Designing a minibinder against a Streptomycetaceae 2OG-Fe(II) oxygenase

Target, the 2OG-Fe(II) oxygenase: MAPVRGHFEIAPKRIPSQPAVVYRYGPGVGFVAHHDEVTDIERERAQTNGQPVVGGDLTLVVWLNTPDSYGGGELFFENPAQEIKPPCGTLVAFPATRDHIHGVRPITRGERVTLVVRVDAECL

Starting minibinder: SPRKIYIFKLSDEIIKRLESLPEELSSSDSDSSSSSSVDDDDDDDDDYKYKGRLSFADLDILLEILEELYKKNKE

Modelled complex:
Amino acid sequence: MAPVRGHFEIAPKRIPSQPAVVYRYGPGVGFVAHHDEVTDIERERAQTNGQPVVGGDLTLVVWLNTPDSYGGGELFFENPAQEIKPPCGTLVAFPATRDHIHGVRPITRGERVTLVVRVDAECL
Amino acid sequence: SPRKIYIFKLSDEIIKRLESLPEELSSSDSDSSSSSSVDDDDDDDDDYKYKGRLSFADLDILLEILEELYKKNKE
Repeated sequence: MAPVRGHFEIAPKRIPSQPAVVYRYGPGVGFVAHHDEVTDIERERAQTNGQPVVGGDLTLVVWLNTPDSYGGGELFFENPAQEIKPPCGTLVAFPATRDHIHGVRPITRGERVTLVVRVDAECL
Repeated sequence: SPRKIYIFKLSDEIIKRLESLPEELSSSDSDSSSSSSVDDDDDDDDDYKYKGRLSFADLDILLEILEELYKKNKE
């Protein structure tokens, strides 16, 4: 299947400012529809507590195991509906905005392993 | 507003390095009872949100992933 291409209106920074996290989802685990946008209140709370802001302008997901390793586990987006369950080594990147509502279909067998990175970006 | 979702395969070099990464991250964490002192009735959530964090030693892989993304953005 040919990949869908487009320009970012914002570019990722070359030096990441956010830690990356590896997630392992086992059977019964999923993630309901949500968006990744950090609100002003969440940002202020982190600054008040001297904590780094968790989140960024872009969300990156990298698959670390093959889709044969698990059942279910599609990354889904809404409006328009789209599901992604790609080979190991695939990167999916999308803006962390309210318009990019997404989730993960529940795992039905095996284990889904992904690397998730939240990155800041620069306007182009 | 337009939706911009980018999907592409990382280079074979990066994929090869990524294949070793889960073992490094999980070897110190896999059976540890440590991490979660906060148990918000979300034991199922804790199970599905198991996380390892990249160390600074793994930063090179992350920078290579970001470089690939940057190249694709220019195309």

Nothing here was measured in an assay: the structures and all effects on binding are model predictions.

1. P22A+L59K gave a better predicted binder and became the current lead. In the binder's first helix, Ala22 rested against target Leu64 as proline had. In its third helix, Lys59 gave up leucine's contact with target Pro16, while binder Leu62 moved from that proline to target Ala20. These contacts do not explain the gain. Removing a proline may have steadied the helix, but neither swap was tested alone.

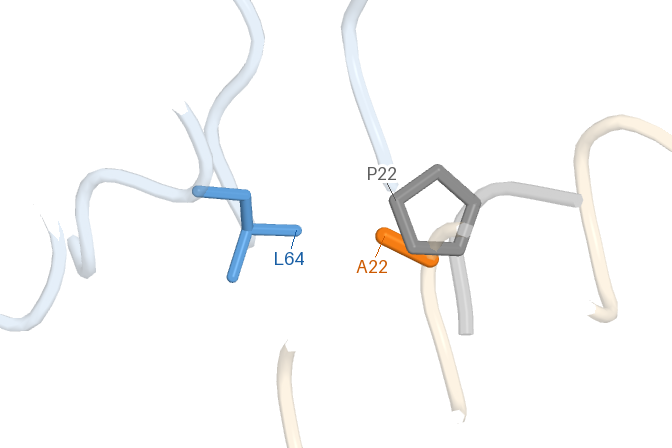
P22A beside target Leu64, with the old side chain gray, the new one orange and the target residue blue. Each close-up shows one of several predicted models, with close polar atoms joined by dashes; the discussion ignores those that don't recur across predictions.

2. Y6F+L69M left predicted binding about unchanged, and the current lead stayed. On the binder's first strand, Phe6 kept the backbone hydrogen bond to target Ala93 and the contact with target Phe8, suggesting that the tyrosine hydroxyl was dispensable. Binder Met69, in the third helix, still met target Leu60 and traded Ala93 for Leu91.

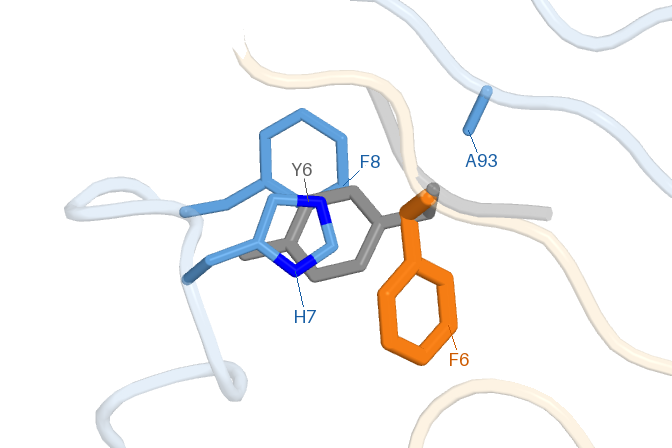
Y6F with target His7, Phe8 and Ala93.

3. F8M+S30D+L62M ranked level with the current lead and was not kept. Binder Met8 preserved the backbone bond and packing with target Leu91, and loop position 30 still had no steady partner. Binder Met62 reached target Val117 as well as Ala20, but the pose shifted and contacts with target Ile84, Ala93 and Phe94 were lost, perhaps offsetting that gain.

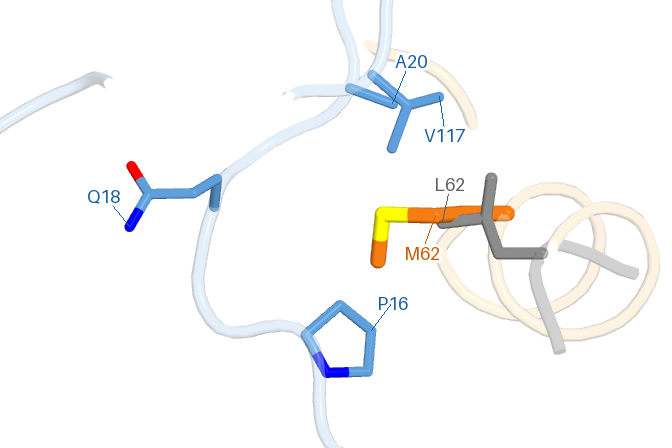
L62M among target Pro16, Gln18, Ala20 and Val117.

4. F8M+D47R made no real difference to predicted binding and was set aside. Binder Met8 again behaved like phenylalanine against target Leu91, so an aromatic ring seemed unnecessary there. Binder Asp47, in a loop, had only grazed target Arg24, and its replacement found no lasting contact.

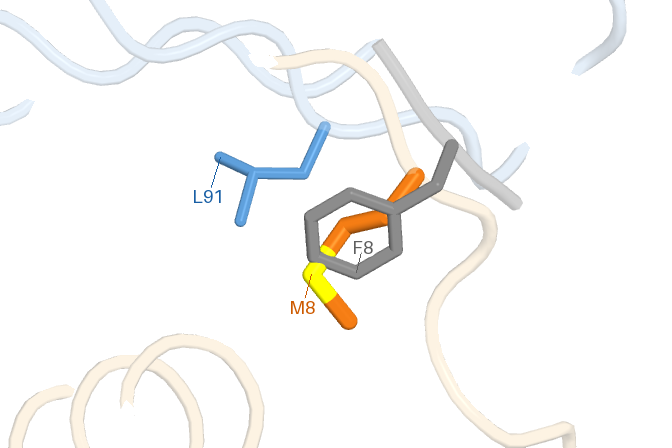
F8M beside target Leu91.

5. Y48E+L54E+E67K came out even in the prediction, leaving the current lead in place. In a shifted pose, binder loop residue Glu54 exchanged leucine's packing against target Ala20 for a backbone hydrogen bond to Val22 and a salt bridge with Arg24. Binder Glu48 and Lys67 had no steady partners. A salt bridge can add little, since both charges must shed water to form it.

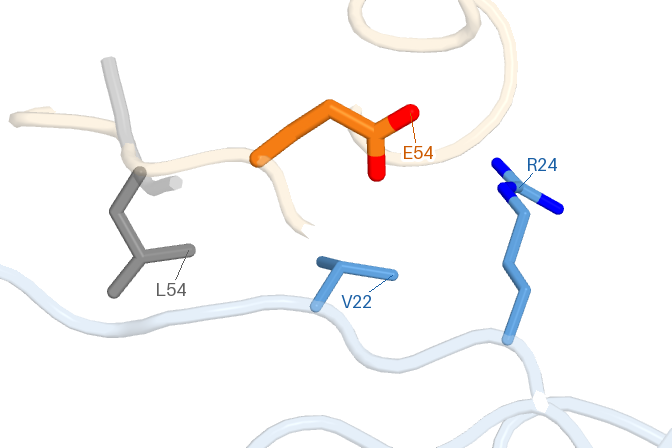
L54E with target Val22 and Arg24, the old binder overlaid on the new pose.

6. With P2W+L63W, predicted binding was essentially unchanged, and neither swap was retained. Near the binder's amino terminus, Trp2 reached target Leu58 and Leu124, where proline had made no steady contact. Binder Trp63, in the third helix, lay against target Ile10 instead of Ile15. The added hydrophobic bulk brought no evident benefit.

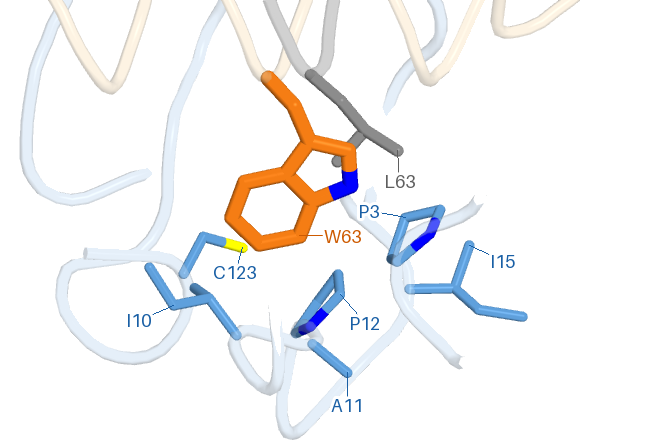
L63W near target Ile10, Pro12 and Ile15.

7. L10F+D44N+L63R ranked far lower and was discarded. The model could not place this binder reliably, so only the old contacts offer clues. Binder Leu10, just past the first strand, had nestled against target Val62 and Leu91 while its backbone bonded to Gly89. Binder Leu63 had touched target Ile15, and binder Asp44 had no steady partner. Phenylalanine may have overfilled the site at position 10, though the other swaps could have contributed.

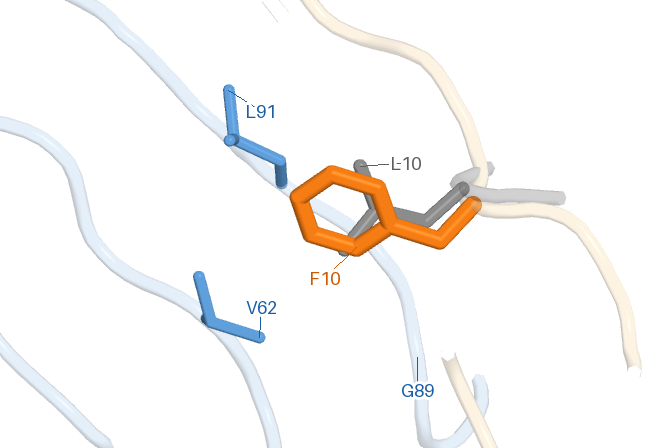
L10F with target Val62, Gly89 and Leu91.

8. S26A+Y48K+L62V was neither a better nor a poorer predicted binder, so the current lead stood. The pose moved, and binder Val62 met target Pro16 and Val117 in place of Ala20, suggesting that this nonpolar patch accepts different aliphatic shapes. Binder Ala26 only brushed target Arg24, as serine had, and binder Lys48 lost tyrosine's marginal contacts.

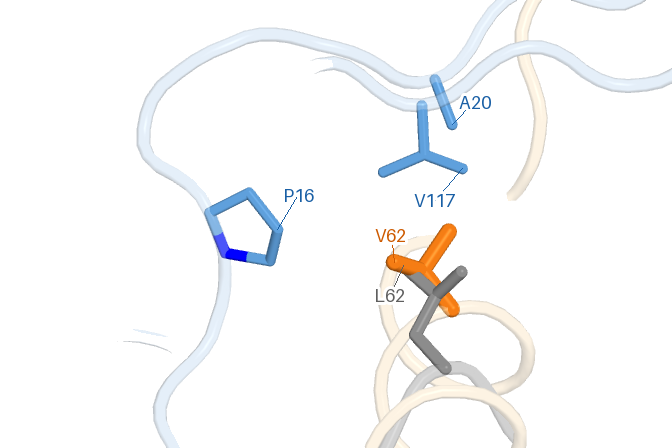
L62V among target Pro16, Ala20 and Val117.

9. P2F+A22E+S26L ranked about the same as the current lead and was dropped. Binder Phe2 picked up target Leu58, another contact from the terminus with no apparent reward. In the binder's first helix, Glu22 leaned on target Leu64 as alanine had, while Leu26 made no lasting contact.

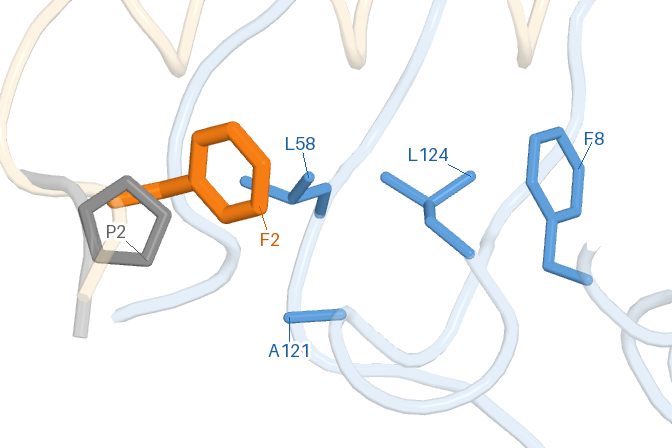
P2F near target Phe8, Leu58, Ala121 and Leu124.

10. P2L+F8L left predicted binding much as it was and was not carried forward. With the pose shifted, binder Leu2 touched target Leu58 and Leu124. Binder Leu8 kept both the packing and the backbone bond with target Leu91. Phenylalanine, methionine and leucine had now all served there, consistent with a need for strand pairing and a generally hydrophobic side chain.

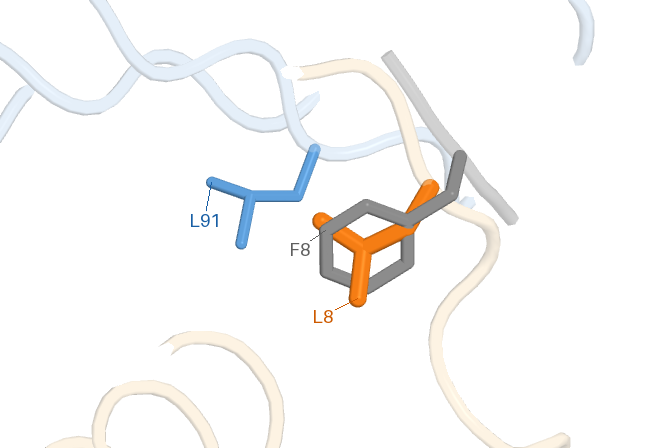
F8L beside target Leu91.

11. L10F+Y48A+K51R gave a far poorer predicted binder and was rejected. Again no reliable placement emerged. In the current lead, binder Tyr48 only skimmed the target, and binder Lys51 lay against target Val21. L10F was the swap shared with variant 7, which strengthens the inference that the space by target Val62 and Leu91 fits leucine but not a rigid ring. It was not tested alone, however.

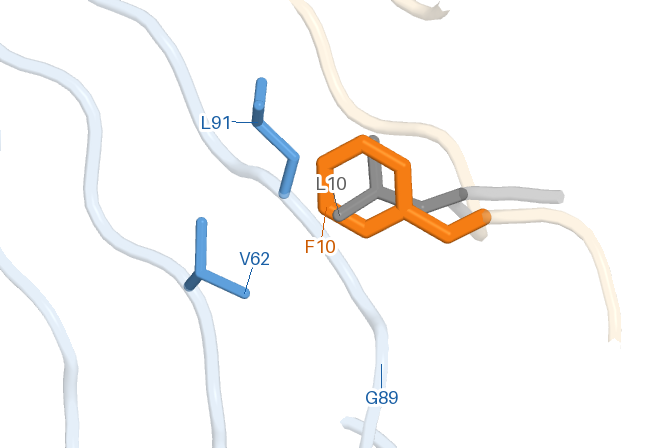
L10F beside target Val62, Gly89 and Leu91.

12. K4S+Y6F+E19Q came out ahead in the prediction and became the current lead. In the binder's first helix, Glu19 had scarcely reached target Cys88, whereas Gln19 packed against target Leu64 and hydrogen-bonded to its backbone. An amide can donate a hydrogen bond where a carboxylate cannot, making this a plausible, though unisolated, source of the gain. Binder Ser4 stayed peripheral, and binder Phe6 kept its backbone bond to target Ala93. Nearby, binder Leu18 gained target Leu115, and binder Ala22 moved from target Leu64 to Val22.

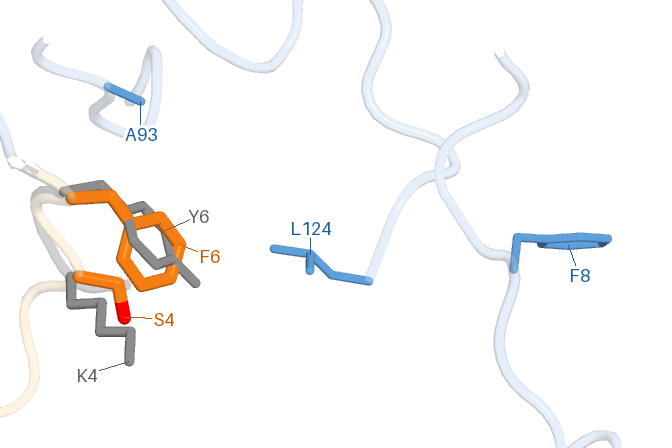
Y6F and K4S with target Phe8, Ala93 and Leu124.

13. With Q19N+Y50P, predicted binding was weaker, and the current lead was retained. The shorter binder Asn19 kept the hydrogen bond to target Leu64 but lost the packing. On the binder's second strand, Pro50 lost tyrosine's light contacts around target Arg24 and Tyr25. Proline lacks a backbone NH and suits strands poorly, so either swap could have been responsible.

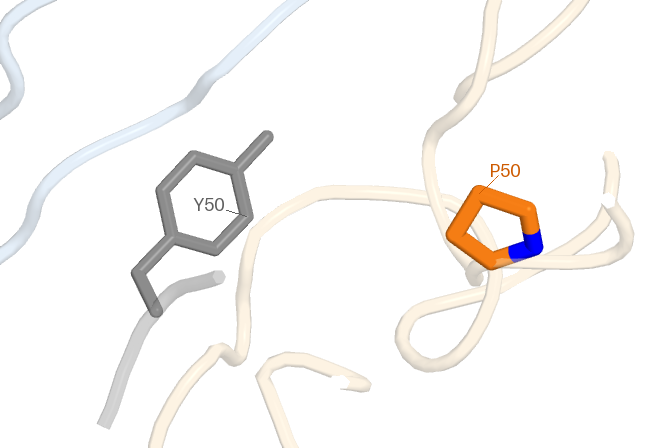
Y50P, with the old binder overlaid on the new pose.

14. L63K+E67S+K74I ranked alongside the current lead without replacing it. All three swaps lay in the binder's third helix: position 63 switched from target Lys13 to Ile15, Ser67 remained without a steady partner, and Ile74 only grazed target Val4, Arg5 and Gly6. These positions seemed fairly indifferent to charge.

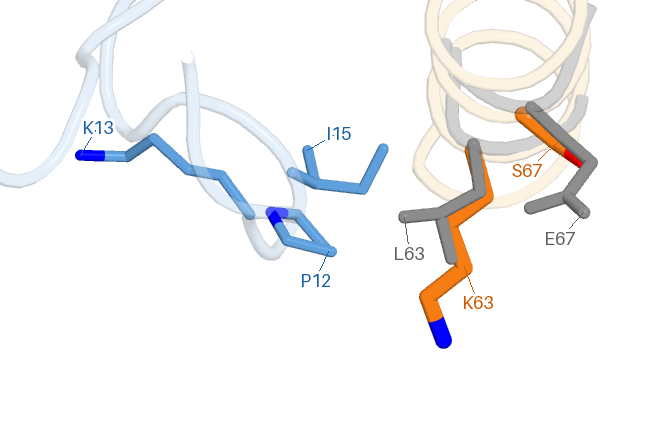
L63K and E67S near target Pro12, Lys13 and Ile15.

15. L54H+L62V+L69Y came out behind in the prediction and was not kept. Binder His54 lost the backbone bond to target Val22, and binder Val62 moved from target Ala20 to Pro16. Binder Tyr69 kept target Leu60 but exchanged Ile10 for Leu58 and Ala93. The pose shifted, and binder Ser26 lost a hydrogen bond to target Arg24. Since L62V had been tolerated in variant 8, the bulkier Tyr69 or His54 seemed the likelier cause.

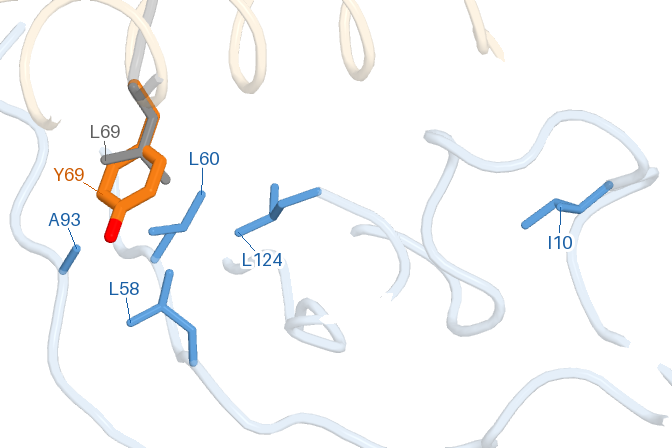
L69Y among target Ile10, Leu58, Leu60 and Ala93.

16. After A22S+R53V+L63S, predicted binding was about unchanged, and the current lead stayed. In a shifted pose, binder Ser22 added a hydrogen bond to target Arg24 but lost alanine's packing against Val22. On the binder's second strand, Val53 met target Pro19 instead of Val21 and Tyr23, while binder Ser63 left target Lys13 and only brushed Ile15. Gains and losses may have cancelled.

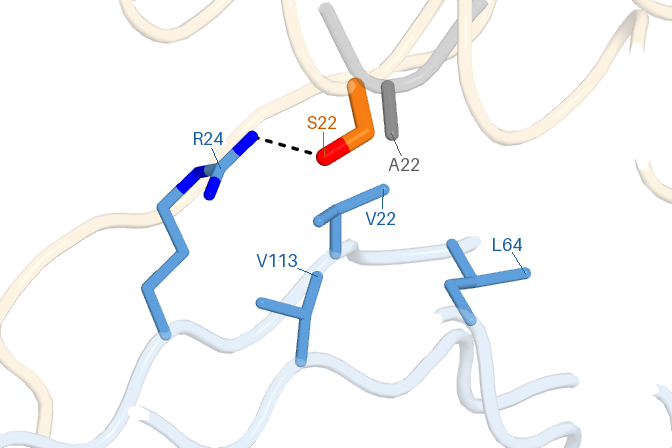
A22S with target Val22, Arg24, Leu64 and Val113.

17. I7R+R53E+L54I was a comparable predicted binder and was set aside. Binder Arg7 kept target Val92 and added Ile84, presumably through the nonpolar stem of its side chain. Binder Glu53 and Ile54 retained only faint contacts. The backbone bond from position 54 to target Val22 disappeared without evident cost, so its loss alone probably did not explain variant 15.

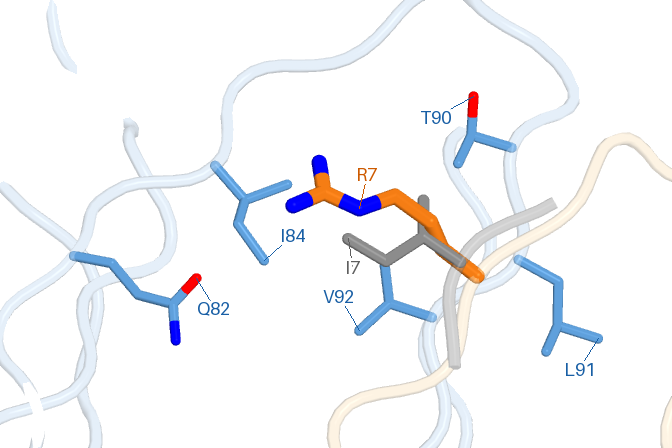
I7R near target Gln82, Ile84 and Val92.

18. With S26L+D29R+S30D, predicted binding was stronger, and this variant became the current lead. In the binder's first helix, Leu26 replaced serine's hydrogen bond to target Arg24 with packing against both Val22 and Arg24, and binder Lys51 gained target Val21. The binder's loop residues Arg29 and Asp30 made no steady contact. Leu26 had found no partner in variant 9, so the swaps adopted since may have positioned the helix to use it. An indirect effect of the loop swaps remains possible.

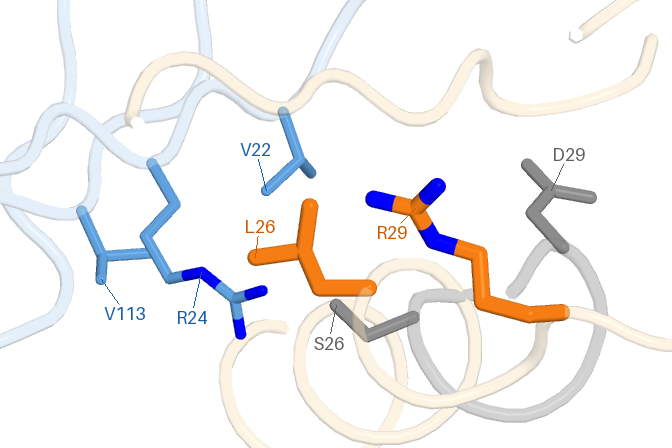
S26L and D29R with target Val22, Arg24 and Val113.

19. G52F+L62F+E67W greatly reduced predicted binding and was discarded. On the binder's second strand, Gly52 had paired with the backbone of target Val22. Phe52 paired with target Ala20 instead and pressed against Ala20, Val22 and Leu115, while binder Tyr48 bonded to the backbone of target Arg24, suggesting a slipped strand register. In this shifted pose, binder Phe62 left target Ala20 for Ile15, Pro16 and Val119, binder Trp67 reached target Phe8, and binder Leu26 lost target Val22. Crowding at position 52 is a plausible cause, but three large rings arrived together.

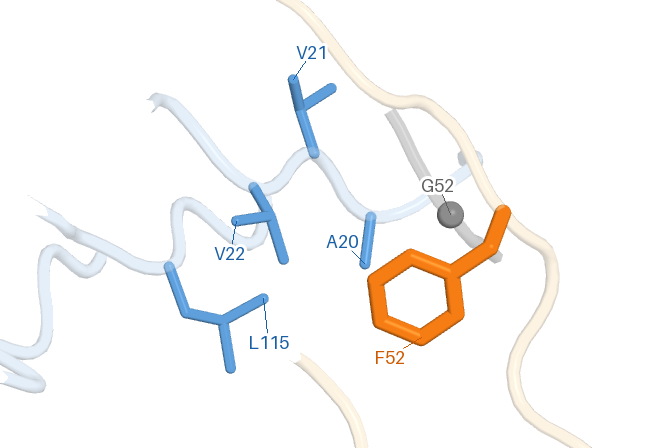
G52F with target Ala20, Val21, Val22 and Leu115, the old binder overlaid on the new pose.

The best design overall was variant 18, a far better predicted binder than the starting design. It carried K4S+Y6F+E19Q+P22A+S26L+D29R+S30D+L59K, and its interface was modelled with confidence.

Final sequence: SPRSIFIFKLSDEIIKRLQSLAEELLSSRDDSSSSSSVDDDDDDDDDYKYKGRLSFADKDILLEILEELYKKNKE

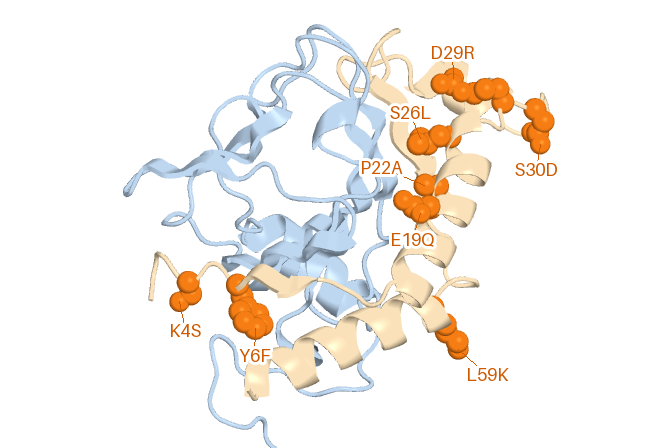
The whole final complex, with the target pale blue, the binder pale orange and side chains that differ from the start as orange spheres.

Against this target, the predictions favored a binder that pairs backbone to backbone along two stretches. Binder Phe6, Phe8 and Leu10 bonded to target Ala93, Leu91 and Gly89, while binder Tyr48, Tyr50, Gly52 and Leu54 bonded to target Gly26, Arg24, Val22 and Ala20. Within these stretches, the favored designs kept leucine at 10, glycine at 52 and a strand-compatible residue at 50. Position 6 accepted tyrosine or phenylalanine, and position 8 several hydrophobic side chains.

On the binder's first helix, the predictions favored glutamine at 19 against target Leu64, alanine at 22 against target Val22, and leucine at 26 over target Val22 and Arg24. On the third helix, they favored nonaromatic hydrophobic side chains at 62 and 69, facing target Ala20 and Leu60. Binder position 63 was permissive, and extra hydrophobic contact from position 2 brought no clear predicted gain.

The swaps to avoid, with the caution that each came alongside others, are chiefly L10F and the combination G52F+L62F+E67W, followed by Q19N+Y50P and the pairing of L54H with L69Y.